A nanobody against GrpE, one trial at a time

The starting design was a 116-residue nanobody that lay across a helix and a neighboring stretch of strands and loops on GrpE from Anaerolineae. All structures and outcomes here were computed rather than measured, so each verdict reflects a predicted interface, not an assay.

Target sequence: MLKSKKDSNNDPAHEEGETIPEEEKLHPTDGTASDQDTETAEETQETTDEQAQLMAELNEARAEAQEYLDGWQRARAEFANYKKRVERENQDSYKRVTGDILSRYLNVIDDLELALKEQPQEGDAGAWAKGIELIYQKLLGMLETEGVKRIQAEGETFDPLLHEALSHEESSEHEDGQIIDVIRQGYKMDERVLRPALVRVAK

Starting nanobody: EVQLVESGGGQVETGGSLRLSCQASGSISSIFLMAWFRQRPGKEREFVATIIRSLGTKTYGSSVKGRFTISRDNAKSTVYLQMNSLKPEDTAVYYCYALYGQSASWGQGTQVTVSS

Predicted starting complex, target first:
Amino acid sequence: MLKSKKDSNNDPAHEEGETIPEEEKLHPTDGTASDQDTETAEETQETTDEQAQLMAELNEARAEAQEYLDGWQRARAEFANYKKRVERENQDSYKRVTGDILSRYLNVIDDLELALKEQPQEGDAGAWAKGIELIYQKLLGMLETEGVKRIQAEGETFDPLLHEALSHEESSEHEDGQIIDVIRQGYKMDERVLRPALVRVAK
Amino acid sequence: EVQLVESGGGQVETGGSLRLSCQASGSISSIFLMAWFRQRPGKEREFVATIIRSLGTKTYGSSVKGRFTISRDNAKSTVYLQMNSLKPEDTAVYYCYALYGQSASWGQGTQVTVSS
């Protein structure tokens, strides 16, 4: 059985710590409204062009970073979904394998049940039989711990999902479709029928 | 796989007796129960008797209870059906049946005819 892993940590919706380079500040052109400095205007123009180029490169890098962040968030969600699916599949696989193994031993349980129906009640033999009954009850408890329960069939109406008919017989004591007798007990594990109850059905 | 061979069928008068045999071979240790079914002319197959391998627990159909007896010989892997007080309505092909796991095997059938 694989160890269960904890889910990924909470979604870091935003990462603090992206360092934005401090923009270089232009020296403001100081002067009156009509002060014209061609040399200053040319430097301002070149500096503005260089700043525009740097800003464009910055914006492109930021867009690319955002695209990677979006991709990372999708990948993390997909991985979280994958982990949940794998955990569910592992649990389903465990139940399937456990059911297959336990199904192989149901015939031993059948034999114990039949033997106990004829158990002596008194004396040393009765005391011994009570001990066997306790062992049988312990075995049933272990099955129940794994989710294996007996299918109710005595006195019930035949249900082909739970029961298998050995025969359909006329009966004056039972209504059509009622179970006359249980020949072999059935068992289920949750919704999975490991073995249907084998029954005689009235018609 | 389990193979089944019936024998012992035949003709008998009303009130008579017959004993059917069914020998199993193959994977016989996997057998949970063996049974007899019969199919009367124009009718569906019906249950006659069963015997559970482990403890020999027996169950009978209501129409044969008290008249038929199922028994076994584990050393020969054989199941018997002793049919007493036979009636014309017991005329049928009798089939041996074995259940092992959730699989089943049928014999070829043996004819029993009860004359008036």

Numbering runs sequentially along each chain rather than by an antibody scheme. On the helix side, the nanobody's CDR2 residues Ile52 and Leu55 rested on the target's Leu114, and Ser54 hydrogen-bonded to the target's Asp111. Phe32 in CDR1 lay against the target's Asp110 and Arg184, and Gly101 in CDR3 bonded to that arginine through its backbone. The nanobody's Phe37, Phe47 and Tyr97 gathered around the target's Leu166, while Thr59 leaned on the target's Arg200. Each trial altered the template, meaning the best design up to that point.

Trial 1 made Ser54→Ile + Leu55→Asn, and predicted binding was stronger. Ile54 gave up the hydrogen bond to the target's Asp111 but packed against both Asp111 and Leu114, while Asn55 bonded to the Leu114 backbone. The nanobody's Arg53 also gained a salt bridge to Asp111. Swapping the polar and greasy positions apparently suited this helix, and the pair entered the template.

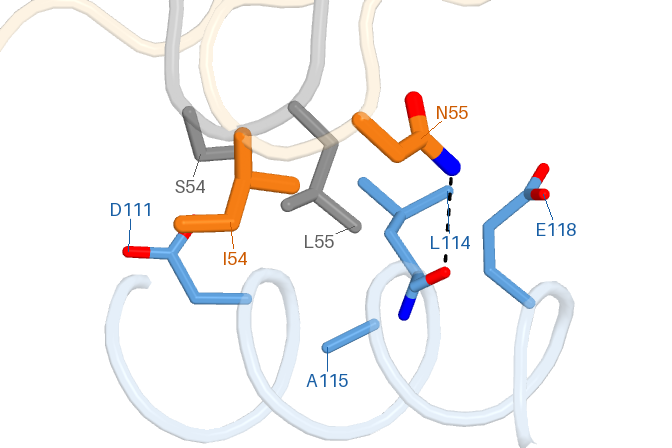
Ser54→Ile + Leu55→Asn beside the target's Asp111, Leu114 and Ala115, with old side chains gray, new ones orange and target residues blue. Dashes in these pictures mark polar contacts in a single prediction; a bond that most other predictions lack is treated as absent in the text.

Trial 2, Leu33→Met + Thr50→Arg, came out behind in the prediction. Met33 packed on the target's Ile183, and Arg50 formed a salt bridge with Asp181, but it also sat near the like charge of the target's Arg200. The nanobody's Phe47 lost Leu166 and Ser167. Repulsion and lost packing may have outweighed the gains.

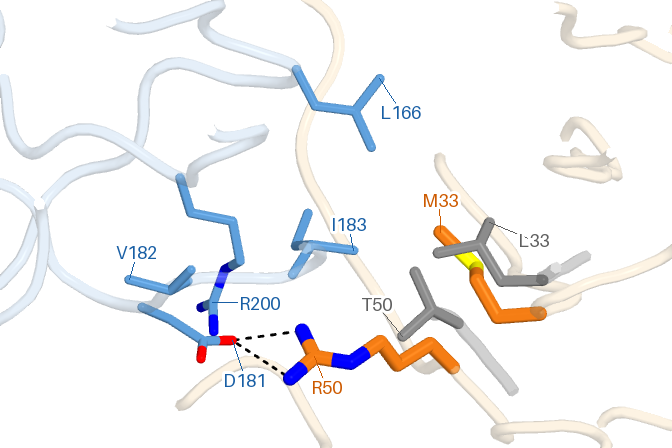
Leu33→Met + Thr50→Arg near the target's Asp181, Ile183 and Arg200.

In trial 3, Ile52→Trp + Gln102→Phe sent computed binding sharply down. Ile52 had rested on the target's Leu114, and Gln102 had bonded to the backbone of Leu194 and lain against Arg195. With aromatics in both places, the model could not place the nanobody reliably, leaving no contacts to explain the loss.

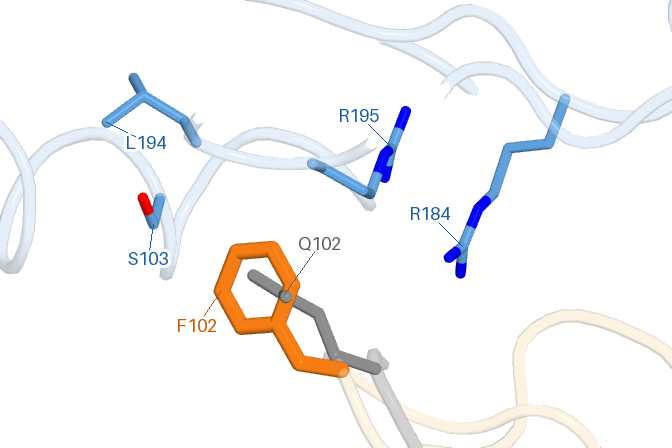
Gln102→Phe near the target's Leu194 and Arg195.

Trial 4 tried Arg53→Lys + Ile54→Gly, which was computed to be unfavorable. Lys53 kept the salt bridge to the target's Asp111, but Gly54 had no side chain to cover Asp111 and Leu114, and the nanobody's Asn55 and Phe47 also shed contacts. Lost packing seems the likelier cause.

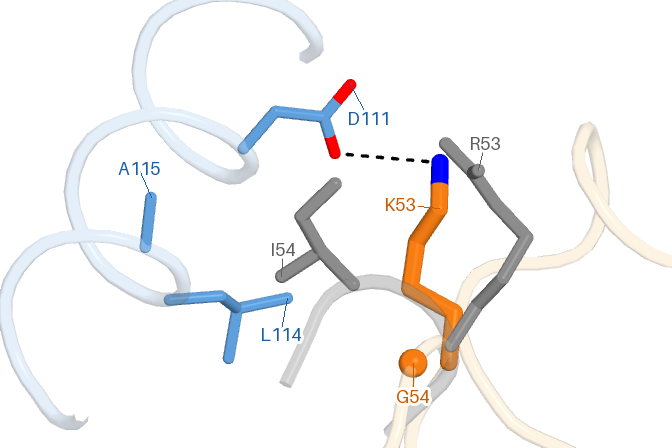
Arg53→Lys + Ile54→Gly facing the target's Asp111 and Leu114.

With Phe32→Ile + Asn55→Leu in trial 5, predicted binding was much weaker. These removed a ring spanning the target's Asp110, Leu114 and Arg184 and an amide bonded to the Leu114 backbone, and no dependable pose emerged. Leu55 had been workable in the starting design, which casts some suspicion on Ile32.

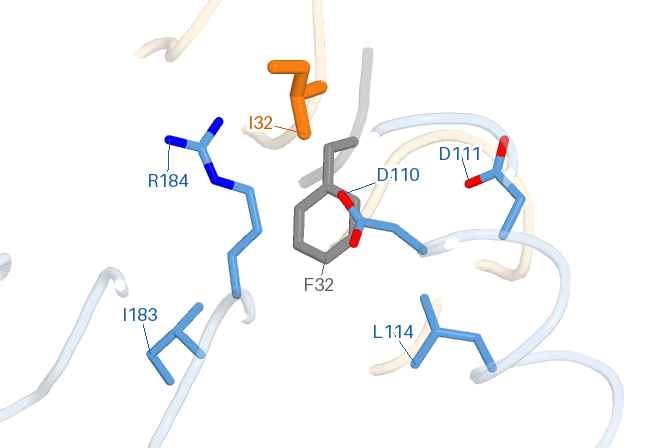
Phe32→Ile among the target's Asp110, Leu114 and Arg184.

Trial 6, Thr59→Ala + Gly101→Leu, fell far behind in the prediction. Ala59 scarcely reached the target's Arg200, where threonine had packed, while Leu101 preserved the backbone bond to Arg184. That small change in contacts does not account for so large a drop.

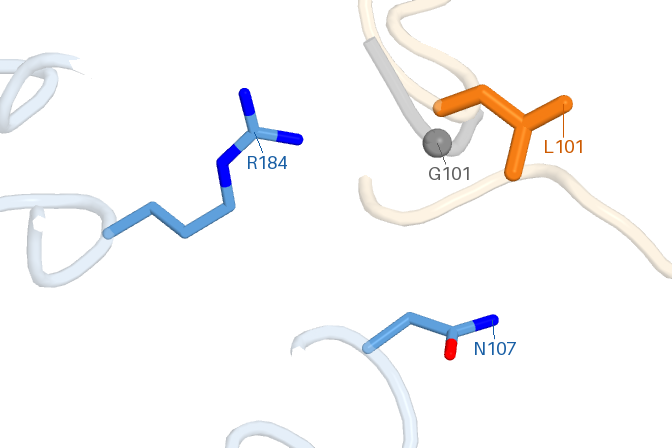
Gly101→Leu beside the target's Asn107 and Arg184.

Trial 7 paired Asn55→Asp + Gly101→Leu and was computed to be strongly unfavorable. The template's bonds to the target's Leu114 and Arg184 gave way to an uncertain pose. Aspartate cannot donate a hydrogen bond as asparagine can, but Leu101 had now featured in another large loss, so either could be responsible.

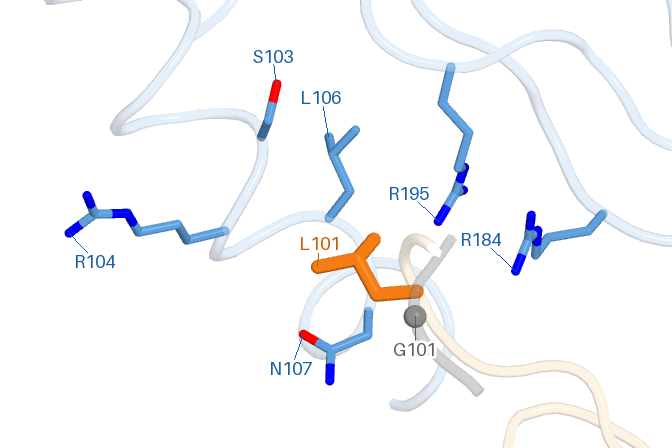
Gly101→Leu with the target's Ser103, Asn107 and Arg184.

Computed binding after Asn55→Arg + Leu99→Asp, in trial 8, went steeply down. A long cation replaced the compact amide at the target's Leu114, and a carboxylate replaced the leucine lying on Arg184. Although an acid beside an arginine looks attractive, the model found no settled arrangement.

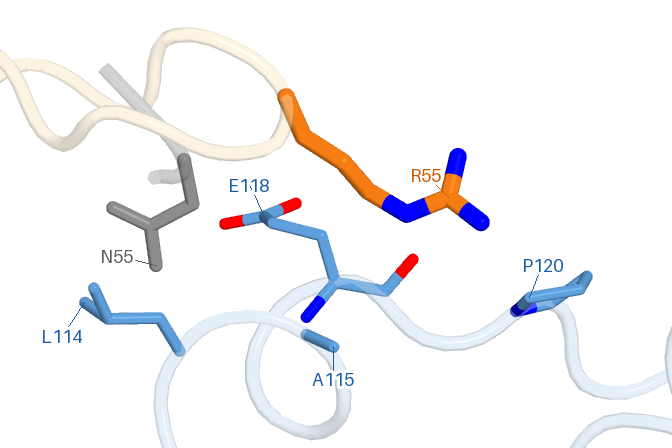
Asn55→Arg near the target's Leu114 and Glu118.

Trial 9 introduced Ile54→Ala + Leu99→Asn, and predicted binding was weaker. Ala54 still touched the target's Asp111 and Leu114, and Asn99 exchanged packing on Arg184 for a hydrogen bond. The nanobody's Tyr60 lost its backbone bond to Arg200. The new polar contact perhaps did not repay the reduced hydrophobic surface.

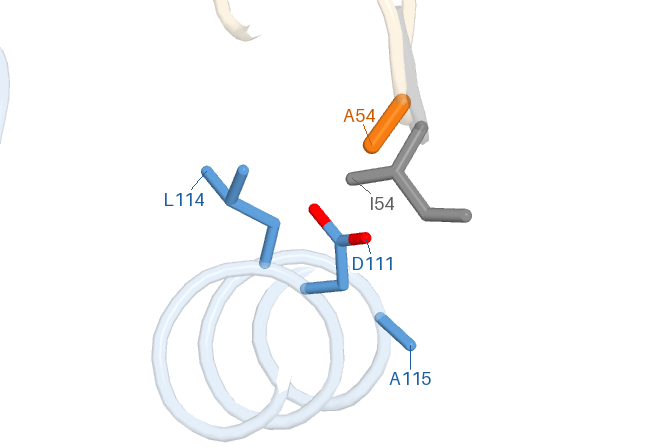
Ile54→Ala against the target's Asp111 and Leu114.

In trial 10, Arg53→His + Thr59→Tyr + Gly101→Val came out behind in the prediction. Tyr59 reached the target's Ile183 as well as Arg200, but His53 lost the Asp111 salt bridge, and Val101 touched Asn107 instead of bonding to Arg184. Giving up those polar anchors plausibly cost more than the ring added.

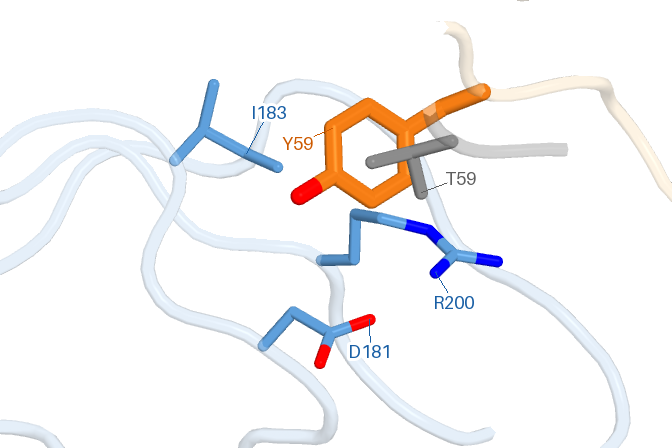
Thr59→Tyr near the target's Ile183 and Arg200.

Trial 11, Phe32→Gly + Asn55→Arg, left predicted binding far weaker. Both original side chains had touched the target's Leu114, and without them the model gave no trustworthy complex. Their individual shares could not be separated.

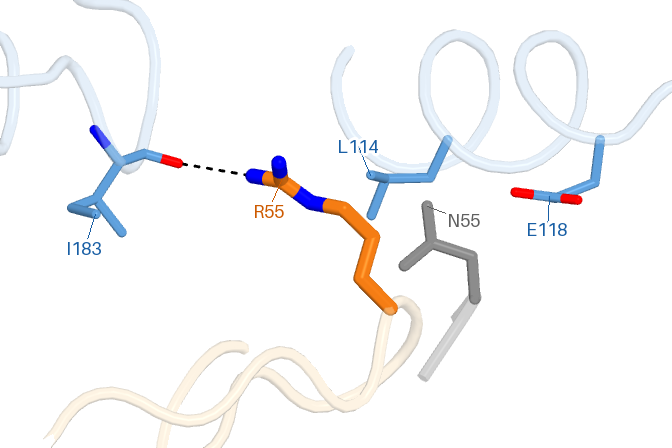
Asn55→Arg beside the target's Leu114 and Glu118.

Thr59→Phe + Gly101→Asp, in trial 12, left computed binding essentially unchanged. Phe59 moved from the target's Arg200 to Asp181 and Ile183, and Asp101 added a hydrogen bond to Asn107 while keeping the backbone bond to Arg184. The nanobody's Leu99 and Gln102 lost contacts, so gains and losses may have cancelled. The template stayed as trial 1 had left it.

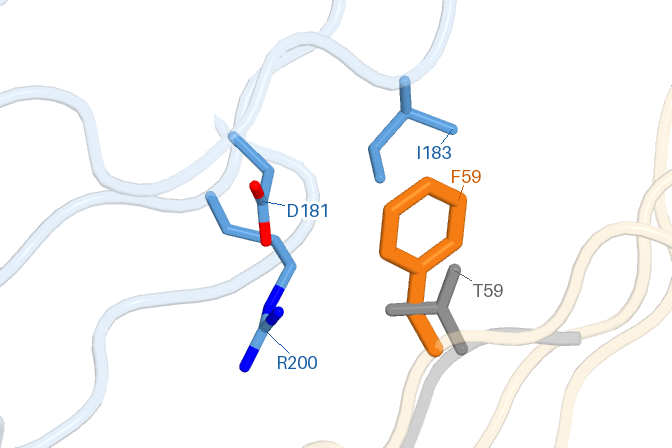
Thr59→Phe near the target's Asp181, Ile183 and Arg200.

Trial 13 made Leu33→Met + Ile52→Arg, which was computed to be favorable. Leu33 had only grazed the target's Ile183, whereas Met33 packed on both Ile183 and Leu166. Arg52 kept Leu114 and extended to Ile183. Long, flexible side chains seemed to fill the space between helix and strands, although Met33 had not been enough alongside Arg50. Both substitutions joined the template.

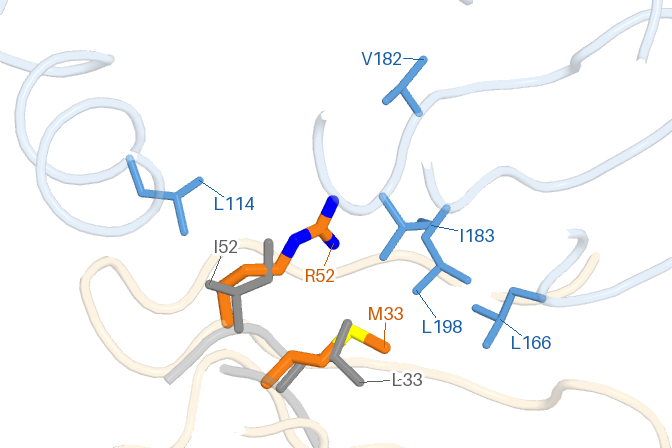
Leu33→Met + Ile52→Arg among the target's Leu114, Leu166 and Ile183.

For trial 14, Phe32→Leu + Met33→Leu, computed binding went down a long way. Leu32 retained only the target's Arg184, losing Asp110 and Leu114, and Leu33 withdrew from Leu166 and nearly from Ile183. The nanobody's Phe47 and Thr59 lost packing too. The leucines apparently lacked the reach of the residues they replaced.

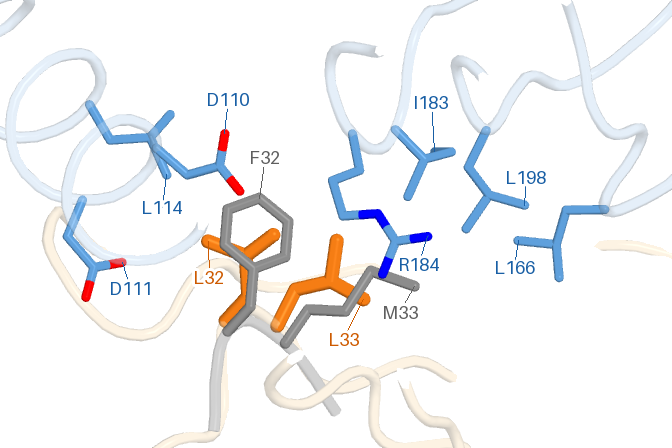
Phe32→Leu + Met33→Leu near the target's Asp110, Leu114, Leu166, Ile183 and Arg184.

Trial 15 combined Phe32→Tyr + Leu99→Ile + Ala104→Lys and came out ahead in the prediction. Tyr32 kept the ring's packing and added a hydrogen bond to the backbone of the target's Ile183. The nanobody's Lys104 formed a salt bridge with Glu164 where alanine had made no steady contact, while Ile99 only brushed Arg184 and Leu198. The new polar links are the likely explanation, though neither was tested alone. All three were carried into the template.

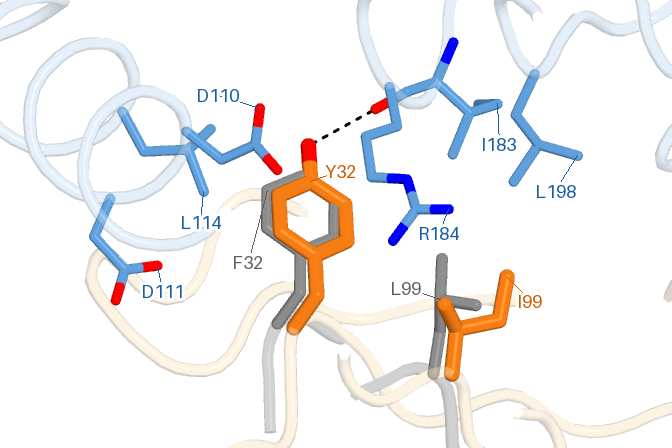
Phe32→Tyr + Leu99→Ile near the target's Asp110, Leu114, Ile183 and Arg184.

In trial 16, Tyr32→Leu + Arg52→Ile was computed to be very unfavorable. In the template, both residues had hydrogen-bonded to the backbone of the target's Ile183, which neither replacement side chain could do. Leu32 held only Arg184 and Ile52 only Leu114, so neither linked helix to strand any longer.

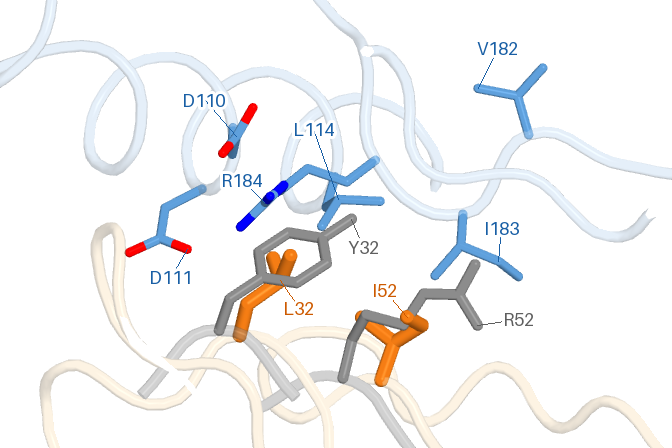
Tyr32→Leu + Arg52→Ile around the target's Leu114, Ile183 and Arg184.

Trial 17 made Tyr32→Trp + Tyr97→Met + Lys104→Arg, and predicted binding was much weaker. Arg104 preserved the salt bridge to the target's Glu164, and Met97, like the tyrosine, hardly met Leu166. Trp32, however, kept only Arg184, losing Asp110, Leu114 and the Ile183 bond. A poor fit of the larger ring is the most plausible reading.

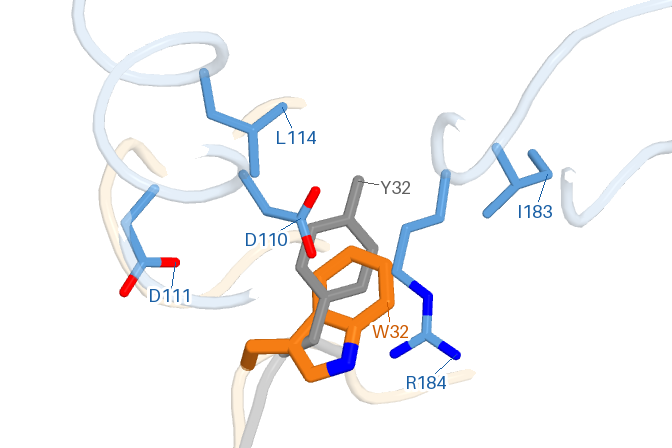
Tyr32→Trp among the target's Asp110, Leu114, Ile183 and Arg184.

The best design overall was the template from trial 15, carrying Phe32→Tyr + Leu33→Met + Ile52→Arg + Ser54→Ile + Leu55→Asn + Leu99→Ile + Ala104→Lys. Its interface was modelled with confidence, and its predicted binding was far stronger than that of the start.

Final nanobody: EVQLVESGGGQVETGGSLRLSCQASGSISSIYMMAWFRQRPGKEREFVATIRRINGTKTYGSSVKGRFTISRDNAKSTVYLQMNSLKPEDTAVYYCYAIYGQSKSWGQGTQVTVSS

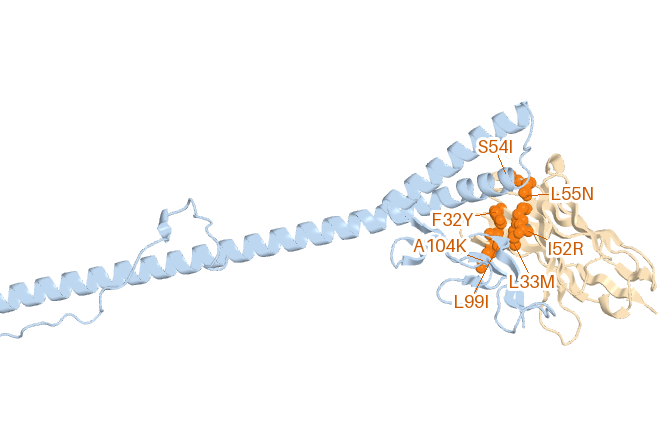
The whole final complex, with the target pale blue, the nanobody pale orange and side chains that differ from the start as orange spheres.

The predictions favor a binder that links the target's helix at Leu114 to its strand at Ile183 and Arg184. On the nanobody, that means tyrosine or phenylalanine at 32, methionine at 33, and arginine at 52 for its reach and hydrogen bonding. Along the helix, they favor a positive charge at 53 for the target's Asp111, a substantial hydrophobic side chain at 54 and a neutral amide at 55. The framework phenylalanines at 37 and 47 cover the target's Leu166, position 59 packs on the strands, the backbone at 101 bonds to Arg184, and lysine at 104 pairs with Glu164. Bearing in mind that substitutions always came in groups, the things to avoid are aliphatic residues, glycine or tryptophan at 32, arginine at 50 beside the target's Arg200, tryptophan at 52, a small residue at 54, a charge at 55, and leucine or valine at 101.